Reshaping a nanobody against CutA

CutA is a small bacterial protein known as a divalent-cation tolerance protein. The binder here is a 116-residue nanobody, numbered sequentially along its chain rather than by an antibody scheme.

Target sequence: MMTFEPVVVLMTTPDIVTAEAVADRLLALRLCACVNIVPAVQSQFFWQGAFQSAAECLCVIKTGRHLLPQIEQAVRPVHPYEVPEIIALPVVWGNADFLAWVETTVS

Starting nanobody: QVQLVESGGGLVRTGGSLRLSCAASGSISNYVAMKWYRQAPGLQREWIATIFRDGVTRYASSVEGRFTGSRENEETVYLYLNNLEPEDTAVYYCEVIGKQPGERYWGQGTQVTVSS

Structure prediction before any mutation:
């Protein structure tokens, strides 16, 4: 029997409009149940041998593990980065009603 | 690195229309997001539209229903300004969102003036 595997996806975007476009697209395709948008994060990283920083947004996406390949494909038309940060974390525990809602929402 | 030049601004009466252009120095087909901003004298720069490569667009509530953005070809993006009001008077800028975090490419702007 297949068991629903809830996950949280963390994804950065260059600005709030991009984050909203990602959220709208994923919700319209039923690829996630919910997106929290953190409108201001300061990103610091090394890229091509140099220290860099950028102001970005963070999306916190609630969905099922089985949808992750479709999520990656669906965001490419609205995500400007060549190598976007898209990582998923397993939900090791959640209250039952919330997790059931996530599963029902993404079918 | 892409260079952008806005054009199409000018003087127009209330209720009029203009078409702004943003011409790139090369192909923009590899860039996913292009944005329009405006800045009126003494005000902060205001986001007004984002046009994604797949045709999806987003608008600020202040212009929704009156302005329409589109990608015309690999080098040009348009912004159609309809039902213009004096409050739309501003310098209009386009921006391309780069492929790496923090990369942004701006034009120098085109003036739109709406008279009573």
């Amino acid at each position: 029997m297949m068991t629903f595997e809830p996950v949280v996806v963390l994804m950065t975007t260059p600005d709030i409009v991009t984050a909203e476009a990602v959220a709208d697209r994923l919700l319209a395709l039923r690829l996630c149940a919910c997106v929290n948008i953190v409108p201001a994060v300061q990103s610091q990283f090394f890229w091509q041998g140099a220290f860099q920083s950028a102001a970005e947004c963070l999306c916190v996406i609630k969905t099922g593990r089985h949808l992750l390949p479709q999520i990656e494909q669906a965001v490419r038309p609205v995500h400007p980065y060549e190598v976007p940060e898209i990582i998923a974390l397993p939900v090791v525990w959640g209250n039952a009603d919330f997790l059931a809602w996530v599963e029902t929402t993404v079918s | 690195q892409v260079q952008l030049v806005e054009s199409g601004g000018g003087l127009v009466r209330t209720g009029g229309s203009l078409r702004l252009s943003c011409a790139a120095s090369g192909s923009i087909s590899n860039y996913v997001a292009m944005k329009w901003y405006r800045q009126a004298p003494g005000l902060q720069r205001e986001w007004i539209a984002t046009i994604f490569r797949d045709g999806v667009t987003r608008y600020a509530s202040s212009v929704e229903g009156r302005f329409t953005g589109s990608r015309e070809n690999e080098e040009t993006v348009y912004l159609y300004l309809n039902n213009l009001e004096p409050e739309d008077t501003a310098v209009y800028y386009c921006e391309v969102i780069g492929k790496q975090p923090g990369e942004r490419y701006w034009g120098q702007g085109t003036q739109v003036t709406v008279s009573s």

The site on CutA includes a helical face running from Val17 to Arg25, a stretch from Pro77 to Glu85, and strands bearing Phe45, Trp47 and Glu56. All structures are computed, and so is every verdict on whether binding rises, falls or holds; nothing is measured. Each variant is compared with the baseline, the best design up to that point.

The first variant combines V32L in CDR1 with K99R and Q100R in CDR3. The binder's Val32 rests against the target's Val78, His79 and Pro80, Lys99 makes a backbone hydrogen bond with Glu82, and Gln100 lies against CutA's Trp47. The combination is disfavored by the calculation. No reliable binding pose emerges, so contacts cannot identify the cause.

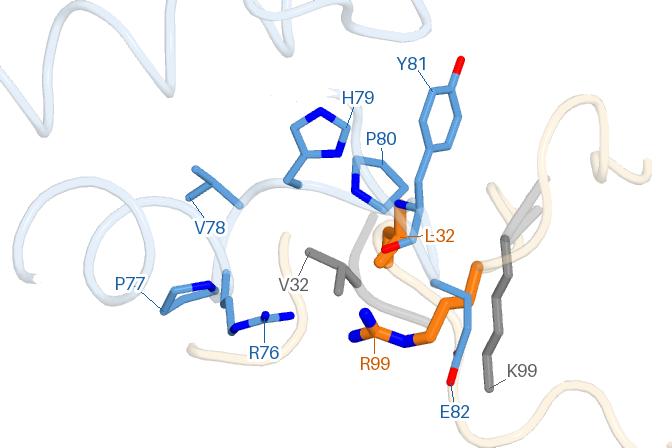
V32L and K99R overlaid on the baseline pose near CutA's Val78, Pro80 and Glu82, with old side chains gray, new ones orange and target residues blue. Only one of the repeated predictions is pictured each time, with dashes for its possible hydrogen bonds; the text counts only contacts that most of the models share.

Next come I97V and P101S in CDR3, where Ile97 contacts the target's Pro14 and Pro80, and Pro101 its Phe45 and Tyr81. Computed binding is essentially unchanged, and the baseline stays. The nanobody docks differently, however: Val97 only grazes CutA's Val17, while Ser101 meets Pro14 and hydrogen-bonds to Asp15. The tie therefore says little about how these residues suit the original pose.

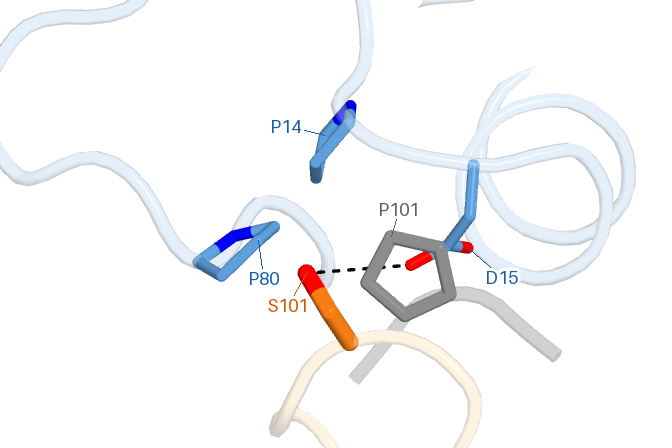
P101S near CutA's Pro14, Asp15 and Pro80, with the old binder overlaid on the new pose.

D54K and R58P alter CDR2. The binder's Asp54 forms a salt bridge with CutA's Arg25 and touches Pro77, while Arg58 lies across Val17 and Ala21 and pairs with Asp24. This variant scores far below the baseline, and its placement is uncertain. Lysine would put like charges together, and proline cannot replace the arginine's salt bridge, so either could be responsible.

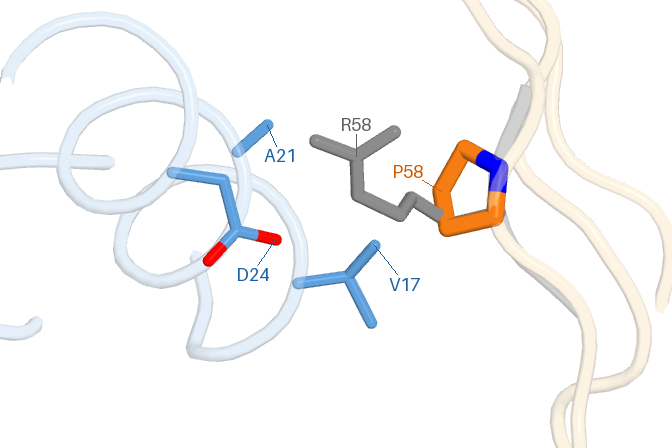
R58P overlaid on the baseline pose beside CutA's Val17, Ala21 and Asp24.

Another variant pairs I97V with P101R, again replacing the isoleucine by the target's Pro14 and Pro80 and the proline by its Phe45 and Tyr81. It is predicted to weaken binding. Without a dependable model of the complex, the effects of the shorter side chain at 97 and the charged one at 101 cannot be separated.

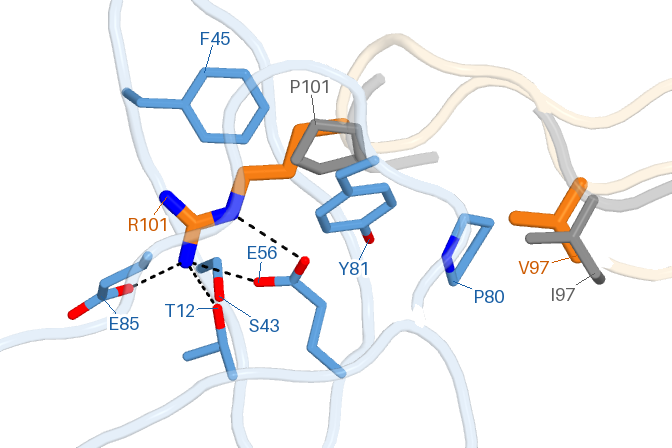
P101R and I97V with CutA's Phe45, Glu56, Pro80, Tyr81 and Glu85.

F52R and Q100F change the CDR2 phenylalanine that covers the target's Ala21 and Val78, and the glutamine next to its Trp47. Computed binding goes down sharply, and no convincing pose is found. A charge on that nonpolar patch is a plausible cost, although Phe100 may contribute.

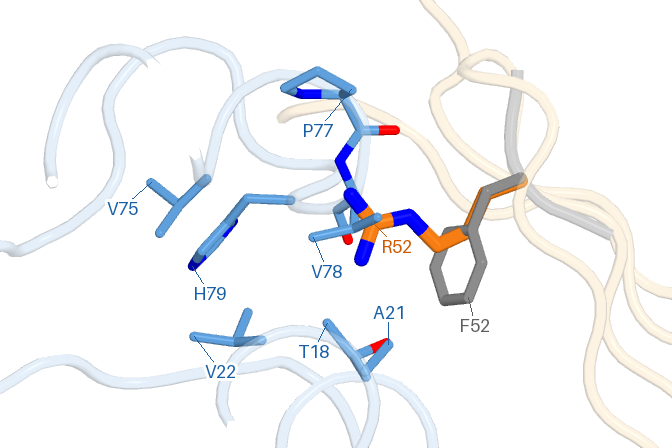
F52R overlaid on the baseline pose near CutA's Thr18, Ala21 and Val78.

I97F and P101F put aromatic rings in place of the binder residues touching CutA's Pro14 and Pro80, and its Phe45 and Tyr81. The pair scores below the baseline. The docking is unresolved, so crowding by the larger side chains is only a guess.

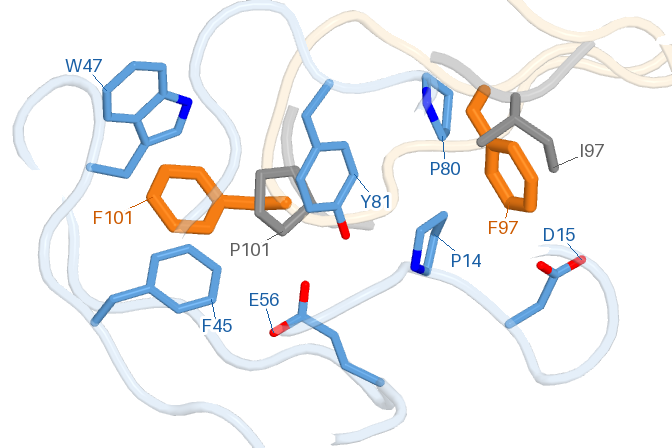
P101F and I97F among CutA's Pro14, Phe45, Pro80 and Tyr81.

A33L in CDR1 is tried with Q100R. The binder's Ala33 only brushes the target's Pro80, and Gln100 leans on its Trp47. The calculation favors this variant, which becomes the baseline. Leu33 sits against Pro80, while Arg100 keeps the tryptophan contact and adds a salt bridge to Glu82. The binder's Phe52 also gains Thr18, though Val32 loses Val78 and His79. Fuller nonpolar contact and complementary charge could each help.

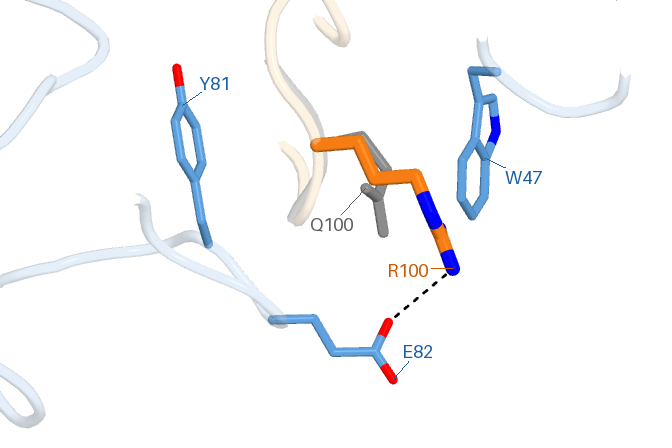
Q100R beside CutA's Trp47, Tyr81 and Glu82.

F52Y, I97R and K99M follow. In this baseline, Phe52 contacts the target's Thr18, Ala21 and Val78, Ile97 touches Pro14, and Lys99 holds Glu82 through a backbone hydrogen bond and a salt bridge. Binding is predicted to weaken greatly, with no trustworthy pose. The substitutions bring polar groups to largely nonpolar contacts and remove a charge partner for Glu82, any of which might matter.

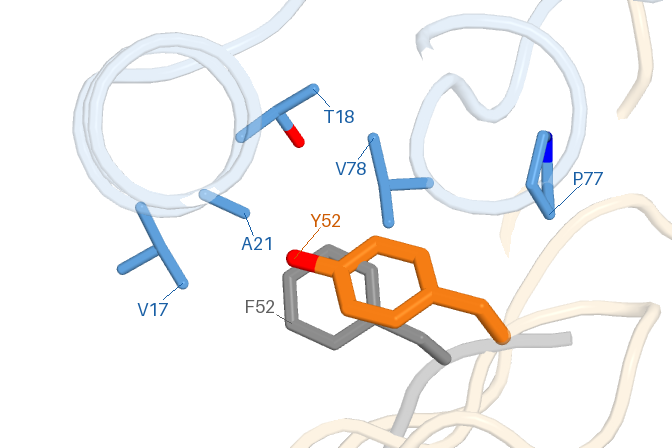
F52Y near CutA's Thr18, Ala21 and Val78.

I28T changes a CDR1 residue with no lasting target contact, and R58Y replaces the arginine that spans CutA's Val17 and Ala21 and pairs with Asp24. Computed binding goes up, and both are carried forward. Tyr58 covers the same residues and hydrogen-bonds to Asp24, while Thr28 still has no steady partner. Elsewhere, the binder's Leu33 gains Thr18 and Lys99 loses some contact with Glu82. A ring tipped with a hydroxyl seems well suited to a nonpolar patch with an acidic edge, though its effect is not isolated.

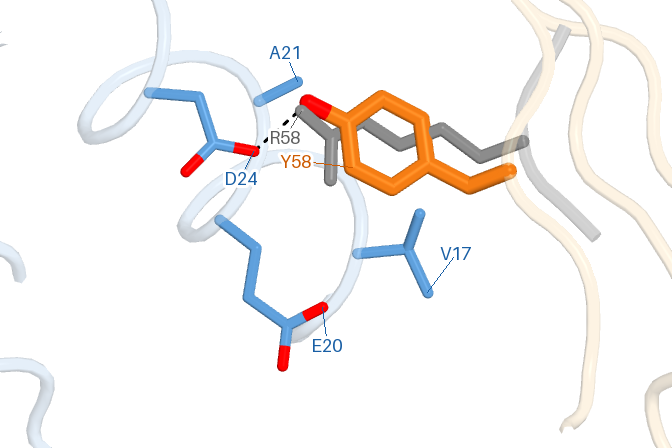
R58Y with CutA's Val17, Glu20, Ala21 and Asp24.

The next variant makes Y58R, R100P and P101R. Tyr58 contacts the target's Val17, Ala21 and Asp24, Arg100 lies on its Trp47, and Pro101 meets Phe45 and Tyr81. The result is strongly disfavored by the calculation, and the complex cannot be modelled with confidence. Moving the proline may distort CDR3, but losing the tyrosine is another candidate.

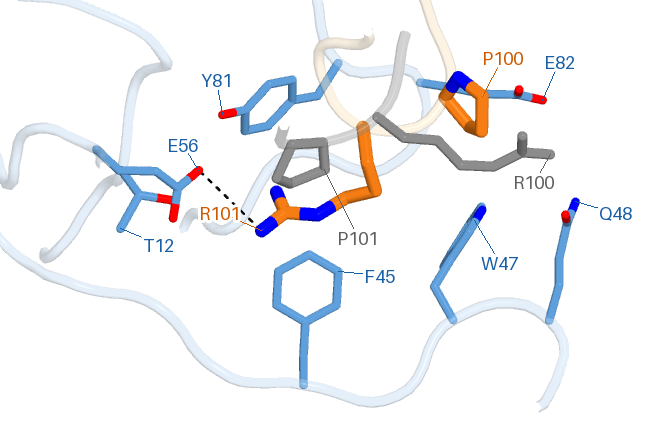
P101R and R100P near CutA's Phe45, Trp47, Glu56 and Tyr81.

K99R, P101R and E103T all fall in CDR3. Lys99 bonds to the backbone of CutA's Glu82, Pro101 touches Phe45 and Tyr81, and Glu103 has no consistent partner. Together they are predicted to strengthen binding and form the new baseline. Arg101 keeps the aromatic contacts, forms salt bridges with the target's Glu56 and Glu85, and hydrogen-bonds to Thr12 and Ser43. Arg99 keeps the backbone bond and rests against Glu82, Thr103 makes no regular contact, and Leu33 loses Thr18.

Arginine's reach into this acidic pocket is an appealing explanation. Yet P101R and K99R both appeared in disfavored variants, so any benefit seems to depend on the accompanying residues.

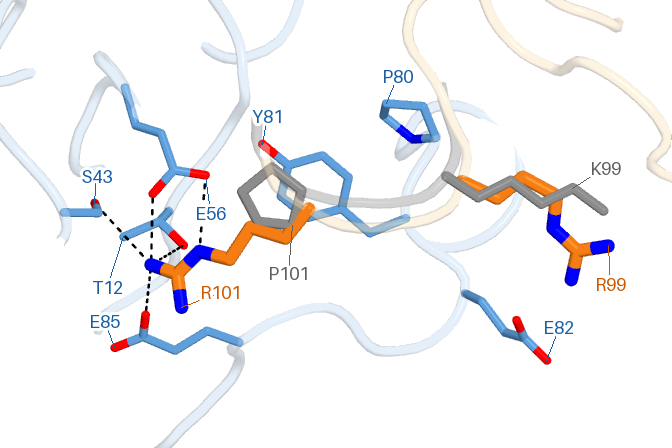
P101R and K99R with CutA's Thr12, Ser43, Glu56, Glu82 and Glu85.

V32S and I97F replace the valine now touching the target's Val78 and Pro80, and the isoleucine touching Pro14 and Pro80. Computed binding goes down. Ser32 only skims CutA's Pro77 to Pro80, whereas Phe97 keeps both prolines and adds Asp15. Lost nonpolar contact at 32 may be the cost, or the ring at 97 may fit poorly despite reaching further.

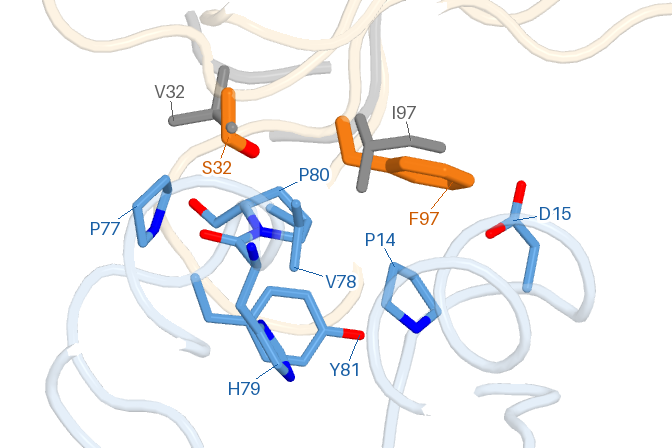
I97F and V32S near CutA's Pro14, Asp15, Val78 and Pro80.

F52L is combined with R99L. Phe52 now spans the target's Val17, Thr18, Ala21 and Val78, and Arg99 engages Glu82. The variant scores well below the baseline and yields no reliable pose. Leucine may cover the patch less fully than a ring at 52, and it offers no positive charge at 99.

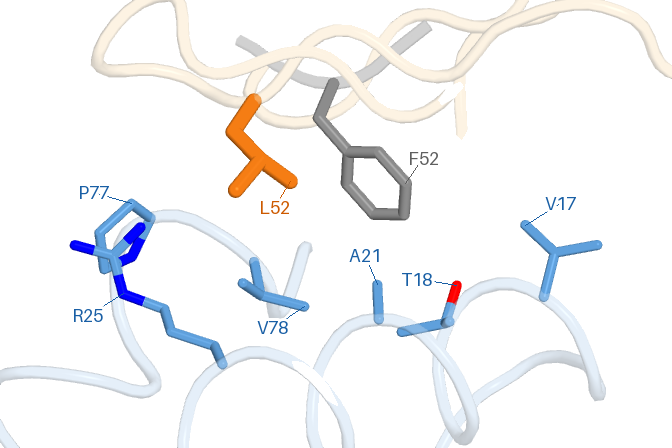
F52L beside CutA's Val17, Thr18, Ala21 and Val78.

Y58R and R100K exchange the tyrosine on CutA's Val17, Ala21 and Asp24, and the arginine on its Trp47. The calculation disfavors the pair. Arg58 keeps the nonpolar contacts, adds Glu20 and forms a salt bridge with Asp24. Lys100 still touches the tryptophan, while the binder's Val32 loses Val78. The contacts do not clearly explain the drop, though a flexible arginine may fit less snugly than tyrosine.

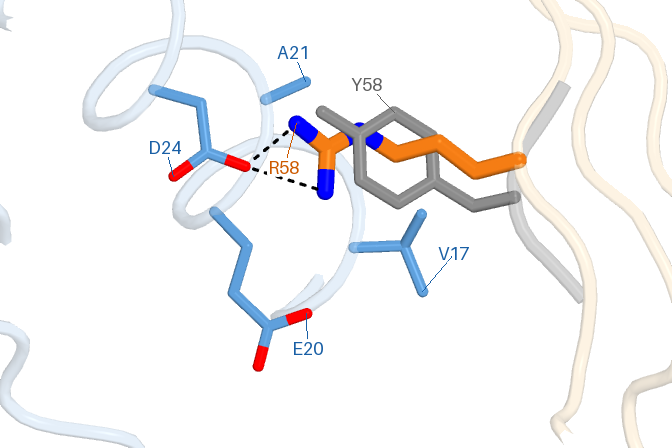
Y58R with CutA's Val17, Glu20, Ala21 and Asp24.

L33A, Y58R and R100Q restore starting residues where the baseline touches the target's Pro80, its Val17, Ala21 and Asp24, and its Trp47, respectively. They are predicted to weaken binding. Ala33 hardly reaches Pro80, Gln100 retains the tryptophan, and Arg58 pairs with both Glu20 and Asp24. The binder's Phe52 loses Val17 and Thr18, while Val32, Asp54 and Arg99 gain contacts with CutA's His79, Pro77 and Pro80. Added salt bridges apparently do not make up for thinner nonpolar coverage.

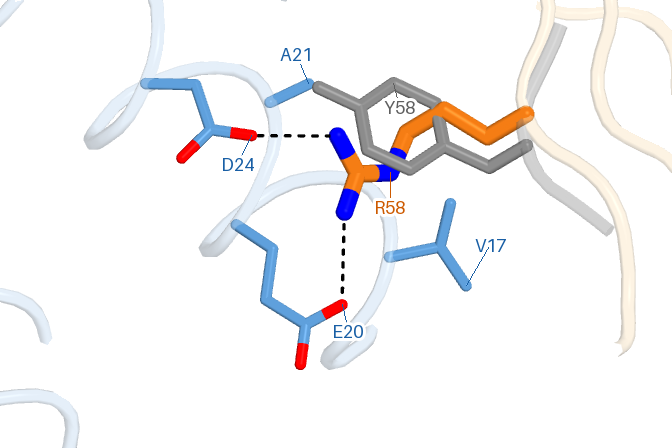
Y58R against CutA's Val17 and Ala21, near Glu20 and Asp24.

F52Y and I97V add a hydroxyl to the ring over the target's Val17, Thr18, Ala21 and Val78, and trim the side chain on Pro14 and Pro80. Computed binding falls steeply. Tyr52 hydrogen-bonds to CutA's Thr18, including its backbone, but loses Val17, and Val97 keeps both prolines. Burying the hydroxyl may cost more than its bonds return, although the smaller valine could share the blame.

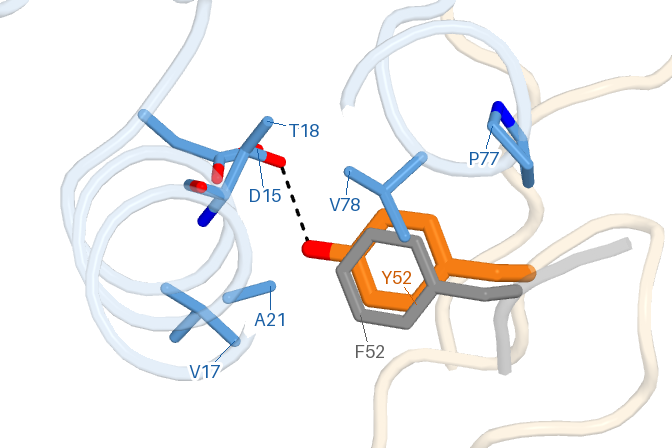
F52Y with CutA's Val17, Thr18, Ala21 and Val78.

Y58R and R101K replace the tyrosine by the target's Val17, Ala21 and Asp24, and the arginine in the pocket around Glu56 and Glu85. This variant scores below the baseline. Arg58 pairs with Asp24, and Lys101 keeps the salt bridges and aromatic contacts but loses the hydrogen bonds to Thr12 and Ser43. Arginine's broader bonding group may matter at 101, though Y58R also accompanies other declines.

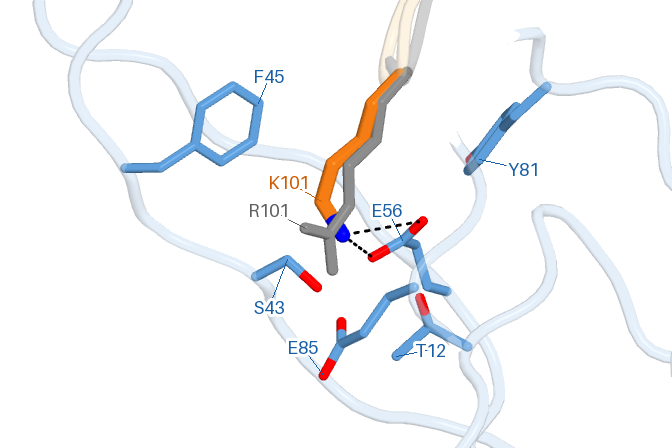
R101K with CutA's Thr12, Ser43, Glu56 and Glu85.

The best design carries I28T, A33L, R58Y, K99R, Q100R, P101R and E103T. It scores far above the starting nanobody, and its modelled interface is moderately confident.

Final nanobody: QVQLVESGGGLVRTGGSLRLSCAASGSTSNYVLMKWYRQAPGLQREWIATIFRDGVTYYASSVEGRFTGSRENEETVYLYLNNLEPEDTAVYYCEVIGRRRGTRYWGQGTQVTVSS

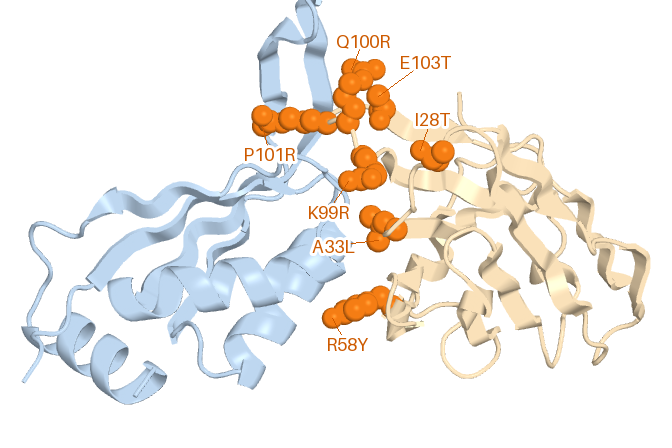
The final complex, with CutA pale blue, the nanobody pale orange and side chains that differ from the start as orange spheres.

The predictions favor nonpolar coverage of CutA's helical face and nearby prolines. That means the binder's Phe52 over Val17, Thr18, Ala21 and Val78, Val32 and Leu33 against Pro80, and Ile97 at Pro14 and Pro80. Tyr58 extends this coverage while hydrogen-bonding to Asp24. Several contacts persist from the start: the binder's Trp47 and Thr50 on Val17, Lys35 with Asp15, Asp54 with Arg25, and Arg104 with the backbone of Pro14.

In CDR3 they favor arginines together, with Arg99 at the target's Glu82, Arg100 along its Trp47, and Arg101 reaching past Phe45 and Tyr81 to Glu56, Glu85, Thr12 and Ser43. Since substitutions always came in groups, these preferences remain inferences. The calculations argue against replacing Phe52, even with tyrosine, changing the size of Val32 or Ile97, reversing the charge at 54, putting proline at 58 or 100, or trading Tyr58 for a salt bridge.